The target was tRNA (guanine-N(7)-)-methyltransferase from Verrucomicrobiota.

Target sequence: MYPDFKAVIGERRRALTDFLAQALGPAPSFVWEVGCGHGHFLTAYAEAHTREPCIGVDLASDRIARAMRKRNRSGLAHLHFVQGDARLFLDAVPPGVSISSVFILFPDPWPKLRHHKHRIIQPAFLTQLRPKVREGARIYLRTDFEPYFEDARLTFLEHPQWRLVDEAWPFEYETVFQQRAATHCSLIAAPR

Starting minibinder sequence: QEFTPDELFFIYLDMAEADPRQISYFSNIVELLEQNDTEGAVDLLKDMAEDMGDPDFFDRYRRR

Predicted complex (target, then binder):
Amino acid sequence: MYPDFKAVIGERRRALTDFLAQALGPAPSFVWEVGCGHGHFLTAYAEAHTREPCIGVDLASDRIARAMRKRNRSGLAHLHFVQGDARLFLDAVPPGVSISSVFILFPDPWPKLRHHKHRIIQPAFLTQLRPKVREGARIYLRTDFEPYFEDARLTFLEHPQWRLVDEAWPFEYETVFQQRAATHCSLIAAPR
Amino acid sequence: QEFTPDELFFIYLDMAEADPRQISYFSNIVELLEQNDTEGAVDLLKDMAEDMGDPDFFDRYRRR
């Protein structure tokens, strides 16, 4: 017998809803990292930014397990990591709660042309995200794969609900370790 | 051969169990199945099989 696809997806959505209720409590907003990996960036960010919850999502359960160990060592009560799909996560965001910042750092590049529709920066994702962000929100995209960066930049330029802004990057991490500042591309987008 | 969305989702889950790297396709398969785009889902599963180095993996579910 095959699993009921809709029932499985519904269960995963409910789990994210329950997680968000617990992680947010009464908080009206949060910082979101899409594809948080092992949690290095968001842990460092959360240590320096204590005023609202910081939540990272990643599809890979093993990455989240490592991120949770890092979170537990940090003792940061406002830092949270969850295994899940970004689209389902957005569906689970409670009414009246908004996203203040979105970090999309070194996303899967999907280099084959037939796979470009699978990249996280797509018109549909940006449309789904728009009603969930607060006024003054920012999307921060960084990648070291220039073809993806240029495609993402055009996607933002053509999207009716987002605009590119020329602002300072909000928080540098791993400049000492990886020299990524010398080899990466960055953009910042704001809601229209 | 036509597969149902439930059958295609099962095949996806089976492939991801065999090769955990395939979890990266989760959002993509869900979107296709929610749109009832079973042809797109089959194409995606074939791409996954190629990435796993087992291009015949999906064919083991064919009814012909």
């Amino acid at each position: 017998m095959y699993p009921d696809f809709k029932a499985v997806i519904g269960e995963r959505r409910r789990a994210l809803t329950d997680f968000l209720a617990q992680a947010l409590g009464p908080a009206p907003s949060f910082v979101w990292e899409v594809g948080c990996g092992h949690g290095h960036f968001l842990t460092a960010y959360a240590e320096a930014h204590t005023r609202e919850p910081c939540i990272g999502v990643d599809l890979a359960s093993d990455r989240i397990a490592r991120a949770m160990r890092k979170r537990n060592r940090s003792g940061l009560a406002h830092l949270h990591f969850v295994q899940g799909d970004a689209r389902l996560f957005l569906d689970a965001v409670p009414p009246g709660v908004s996203i203040s910042s979105v970090f999309i750092l070194f996303p899967d590049p999907w280099p084959k042309l037939r796979h470009h529709k699978h990249r996280i920066i797509q018109p549909a994702f940006l449309t789904q995200l728009r009603p969930k962000v607060r006024e003054g929100a920012r999307i921060y995209l960084r990648t070291d794969f220039e073809p993806y960066f240029e495609d993402a930049r055009l996607t933002f330029l053509e999207h009716p609900q987002w605009r590119l802004v020329d602002e300072a990057w909000p928080f540098e991490y791993e400049t000492v370790f990886q020299q990524r500042a010398a080899t990466h591309c960055s953009l910042i987008a704001a809601p229209r | 051969q036509e597969f149902t969305p439930d059958e295609l989702f099962f095949i996806y889950l089976d492939m991801a169990e065999a090769d955990p790297r395939q979890i990266s396709y989760f959002s993509n398969i869900v979107e296709l199945l929610e749109q009832n785009d079973t042809e797109g889902a089959v194409d995606l599963l074939k791409d996954m099989a190629e990435d796993m180095g087992d291009p015949d993996f999906f064919d083991r579910y064919r009814r012909r």

All structures and binding outcomes here were computed, not measured.

The first round made one replacement in the binder's first helix. Predicted summary for F10->G: a large improvement. The starting design had no reliable placement on the target, whereas the variant settled with G10 just brushing the target's Y2 and P3. Glycine has no side chain, so losing the bulky ring may have made room for the target's N-terminal loop. This variant became the parent sequence, the best design so far and the basis for further replacements.

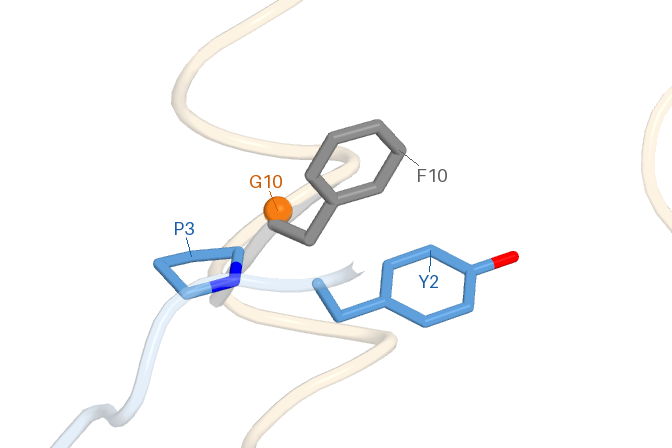
F10->G beside target Y2 and P3, with the old side chain in gray, the new residue in orange and target residues in blue. Here and below, any dashes link polar atoms that lie close in one sampled model; the description keeps to bonds found in a majority of the models.

In round two, predicted binding after F9->Y, L13->D, L33->E and D47->E was greatly reduced. In the parent sequence, F9, L13 and L33 had together covered the target's P3, F5 and V8, while D47 formed a salt bridge with target R114. The variant could not be placed reliably. Putting charges against a nonpolar patch was a plausible cause, though no replacement was tested alone.

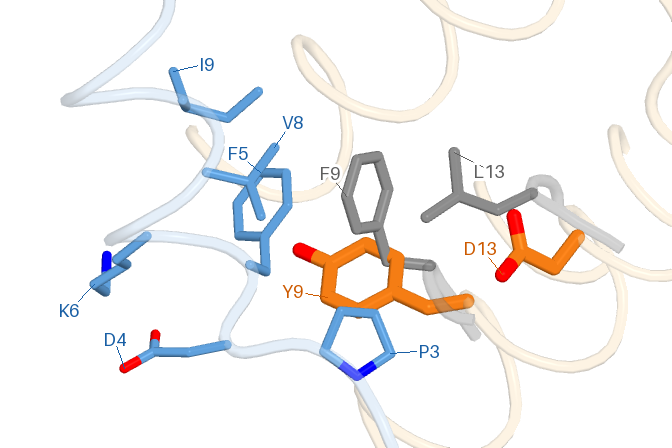
F9->Y and L13->D, laid onto the parent sequence's pose, near target P3, F5, V8 and I9.

Were the binder to take on G10->A and N28->D, round three predicted, the result would be a large loss of binding. G10 had grazed target Y2 and P3, and N28, in the second helix, had hydrogen-bonded to target H118. No dependable pose remained. Either the added methyl group or the new charge might have been responsible.

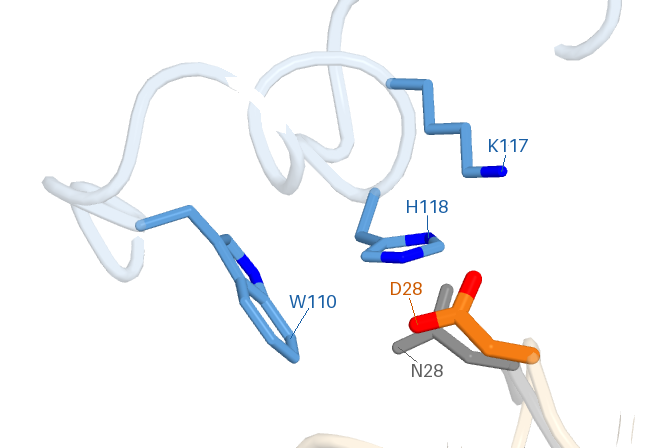
N28->D near target W110, K117 and H118.

Round four's predicted summary for R63->N: a neutral change. Neither side chain at this fourth-helix position kept contact with the target, and the replacement was not retained.

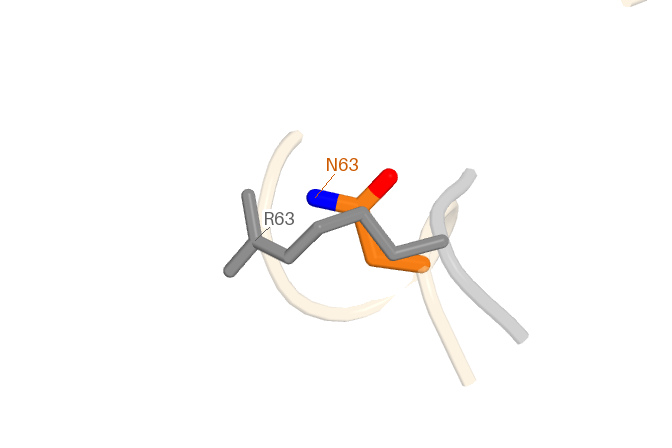
R63->N, with no target residue near enough to show.

In round five, modelled binding after F9->M, N28->D, E31->D and E34->R fell sharply, and the pose became uncertain. The binder's F9 had rested on the nonpolar patch, N28 had engaged target H118, and E31 had skimmed target R87. E34 had lain against target F5 and paired with target R13, so arginine there could have turned attraction into repulsion, one of several possible costs.

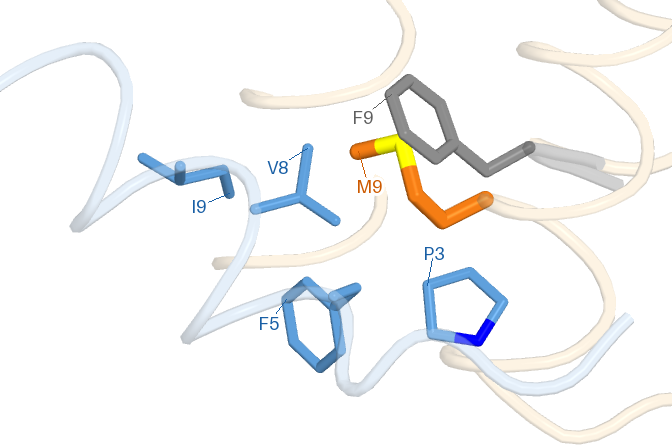
F9->M near target P3, F5, V8 and I9.

Had the binder adopted round six's D51->E, the expected result would have been a loss of binding. D51, in the third helix, had formed a salt bridge with target K112, but E51 held no steady contact. Since the charge was the same, the extra methylene probably carried the carboxylate out of position.

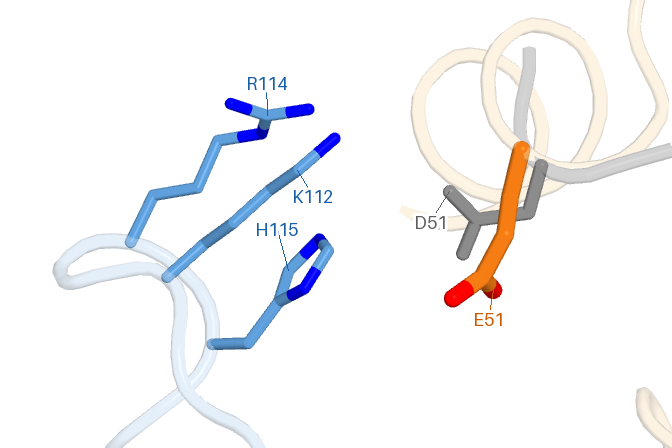
D51->E near target K112, R114 and H115.

Round seven combined F9->Y, R21->N, Y25->M and S27->N, and the prediction amounted to a large setback. Besides F9's nonpolar contacts, the parent sequence had offered Y25 against target W110 and H118, and a hydrogen bond from S27 to target D85. R21 had no regular partner. The variant lacked a credible pose, perhaps because ring packing and a short polar contact were disturbed together.

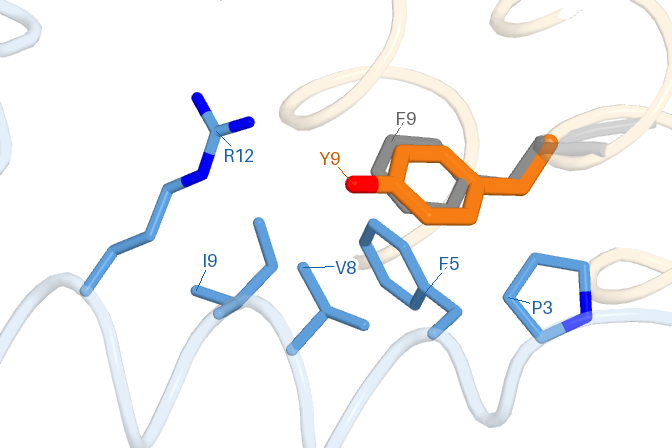
F9->Y, laid onto the parent sequence's pose, near target P3, F5, V8, I9 and R12.

In round eight, computed binding after E34->Q was essentially unchanged. Glutamine still leaned against target F5 but gave up the salt bridge to target R13, suggesting that this charge pair contributed little. The parent sequence stayed as it was.

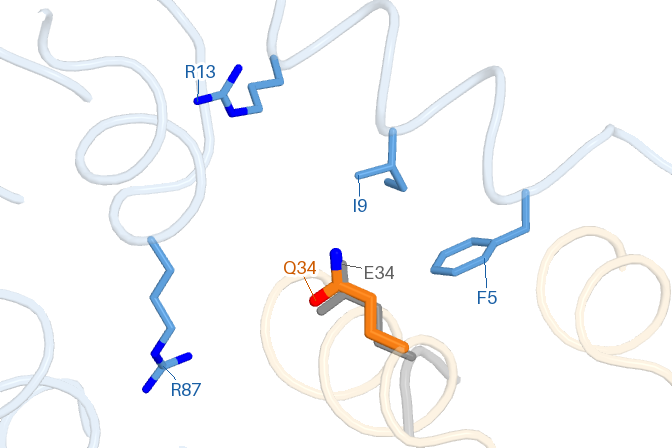
E34->Q near target F5, I9, R13 and R87.

Taking on I23->Q, N28->Q, T38->L and D43->A in round nine brought a large predicted loss of binding and left no trustworthy pose. I23 had nestled against target L59 and N28 against target H118, while T38 and D43, in the third helix, had no lasting contacts. The likelier causes were therefore a polar group facing leucine or a longer amide facing histidine.

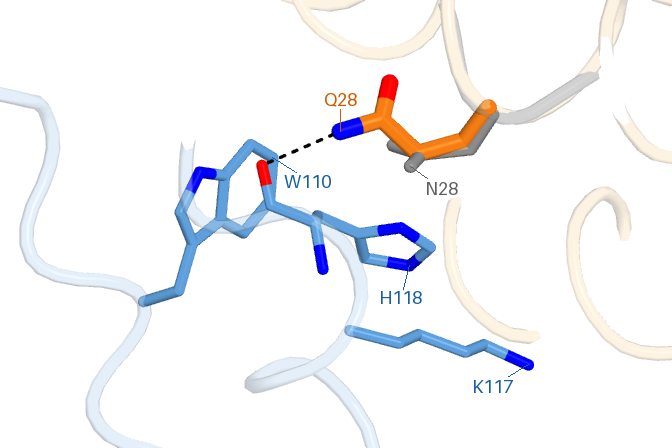
N28->Q near target W110, K117 and H118.

Round ten's predicted summary for F26->M with N28->S: a large setback. In the binder's second helix, F26 had spanned target I9, R12, L59 and D85, whereas methionine reached only L59. Serine preserved the hydrogen bond and packing with target H118, and binder D6 gained contact with target D4. The contacts thus pointed toward the loss of the broad aromatic ring, although the pair was not separated.

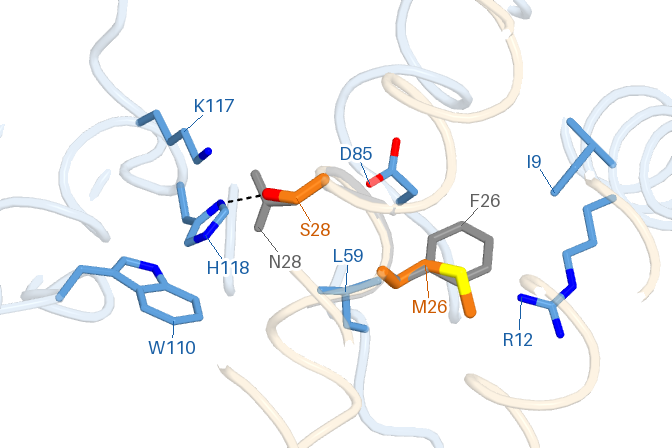
F26->M and N28->S near target I9, R12, L59, D85 and H118.

In round eleven, predicted binding after D6->E and E34->M dropped steeply, with no reliable placement. D6, in the first helix, had touched target P3 and hydrogen-bonded to the backbone of target F5, despite the like charge of target D4 nearby. A longer side chain may have spoiled that geometry. Methionine could not keep E34's salt bridge either, but round eight had suggested that bridge was dispensable.

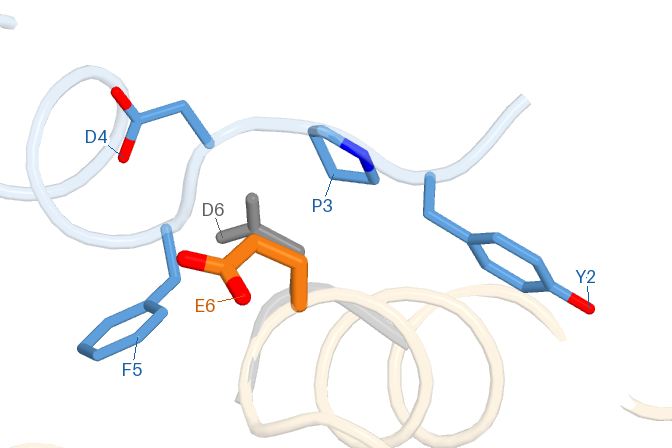
D6->E near target Y2, P3, D4 and F5.

Were the binder to take on N28->T and D47->E, round twelve predicted, the result would be an improvement in binding. Threonine kept the hydrogen bond and packing with target H118. In the third helix, D47 had paired only with target R114, while E47 formed salt bridges with the target's R114 and K117, hydrogen-bonded to its H115 and H118, and lay against H115. Binder D6 also gained contact with target D4. Glutamate's longer reach into this basic patch was an appealing explanation, but neither replacement was isolated. Both entered the parent sequence, hinting that D47->E had been undone by its companions in round two.

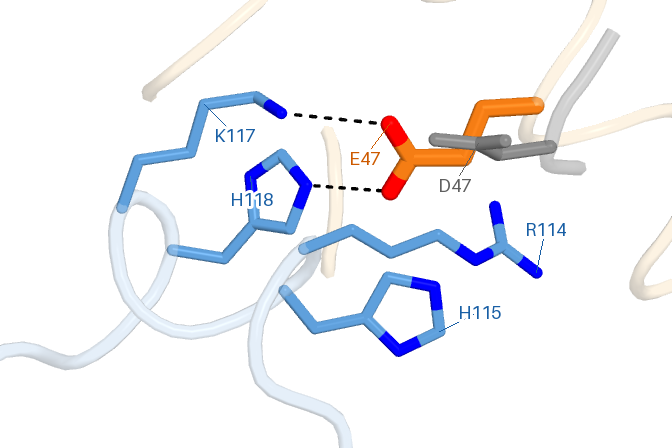
D47->E near target R114, H115, K117 and H118.

For L33->Y with E34->K in round thirteen, the computed verdict was a large setback. Both original second-helix residues had pressed against target F5, and the variant had no dependable pose. Tyrosine may have crowded that ring, and lysine may have been repelled by target R13.

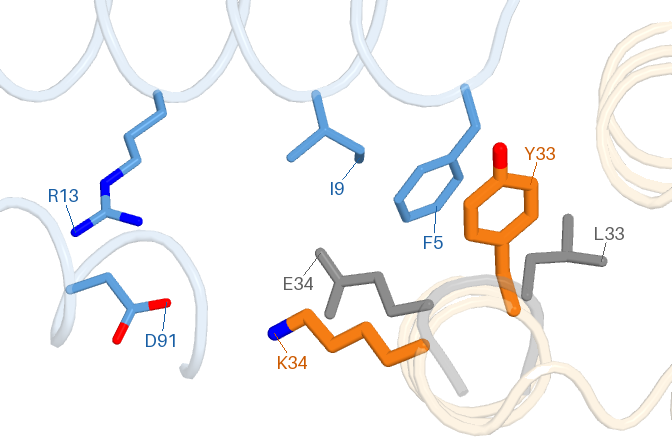
L33->Y and E34->K near target F5, I9, R13 and D91.

In round fourteen, modelled binding after P5->T, Q22->M, S24->G and R63->N improved. In the binder's first helix, P5 had only grazed target F5, while threonine sat against it. S24 had rested on target W110, whereas glycine merely brushed the target's W110 and H118. Positions 22 and 63 made no steady contact before or after, and E47 lost its packing against target H115. Fuller coverage of target F5 or extra room beside W110 might have helped, but the contacts did not settle the cause. All four replacements joined the parent sequence.

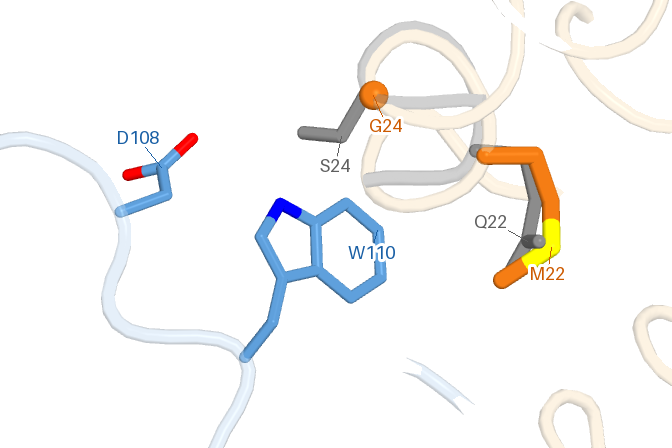
S24->G and Q22->M, shown with target D108 and W110.

Had the binder adopted round fifteen's D6->N, the expected result would have been little change in binding. Asparagine kept the contacts with target P3 and D4 and the hydrogen bond to the target's F5 backbone, while removing the like-charge pairing with D4. Binder E47 again lay against target H115. The repulsion had apparently cost little, and the replacement was not kept.

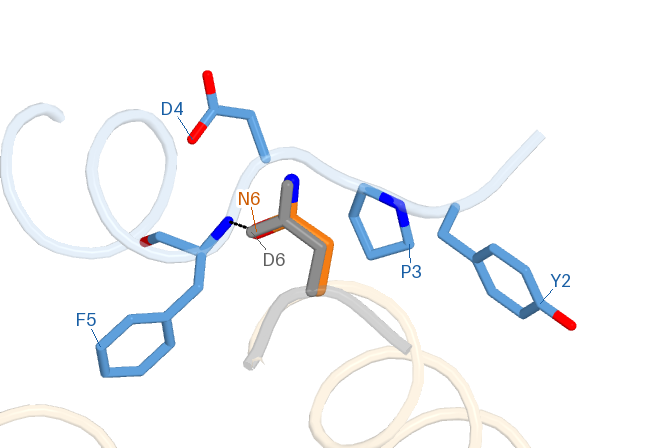
D6->N near target Y2, P3, D4 and F5.

Round sixteen's predicted summary for Q35->A: a neutral change. This second-helix position had no consistent target partner in either form. E47 regained its packing against target H115 without evident benefit, and the parent sequence stood.

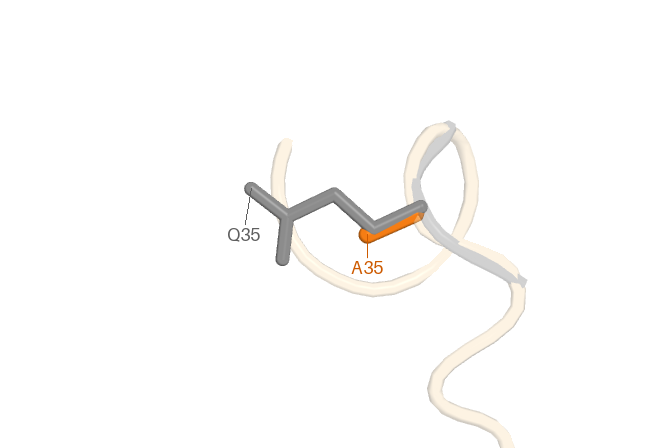
Q35->A, with no target residue near enough to show.

In round seventeen, computed binding after D6->N and E31->S stayed about the same. Asparagine again preserved the packing and backbone hydrogen bond, and E47 recovered its packing against target H115. Serine lost E31's glancing contact with target R87, which seemed to matter little. Neither replacement was carried forward.

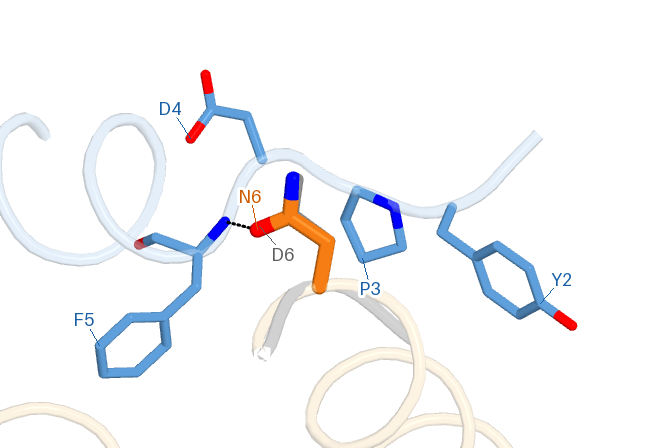
D6->N shown with target Y2, P3, D4 and F5.

The best design overall came from round fourteen and was predicted to bind far better than the start, with a confidently modelled interface. It carried P5->T, F10->G, Q22->M, S24->G, N28->T, D47->E and R63->N.

Final sequence: QEFTTDELFGIYLDMAEADPRMIGYFSTIVELLEQNDTEGAVDLLKEMAEDMGDPDFFDRYRNR

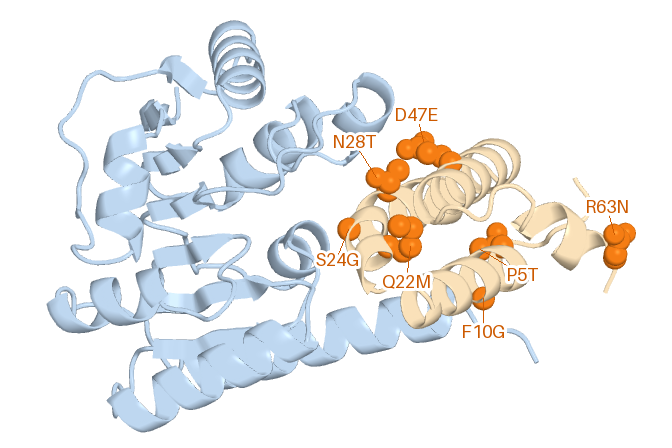
The final complex, with the target in pale blue, the binder in pale orange and side chains that differ from the start as orange spheres.

Near the target's N-terminus, the predictions favored glycine at binder position 10 and a largely nonpolar surface, made of T5, F9, L13, V30 and L33, over target P3, F5, V8 and I9. At binder position 6, either aspartate or asparagine supplied the hydrogen bond to the target's backbone, and position 34 accepted glutamate or glutamine.

Along the binder's second helix, they favored aromatic rings, with F26 against target R12, L59, D85 and L88, and Y25 against target W110 and H118. Around these sat nonpolar I23 on target L59 and the small hydroxyl-bearing S27 and T28, hydrogen-bonded to target D85 and H118 respectively. The target's basic stretch from R114 to H118 was best met by acids of particular lengths, glutamate at binder position 47 and aspartate at 51, which in the final model formed salt bridges with target K117 and R114 respectively.

The predictions most clearly disfavored phenylalanine at binder position 10 and glutamate at 51. With less certainty, because the replacements came in groups, they also argued against charges at 13 and 33, a positive residue at 34, and replacing the aromatic residues at 9, 25 and 26.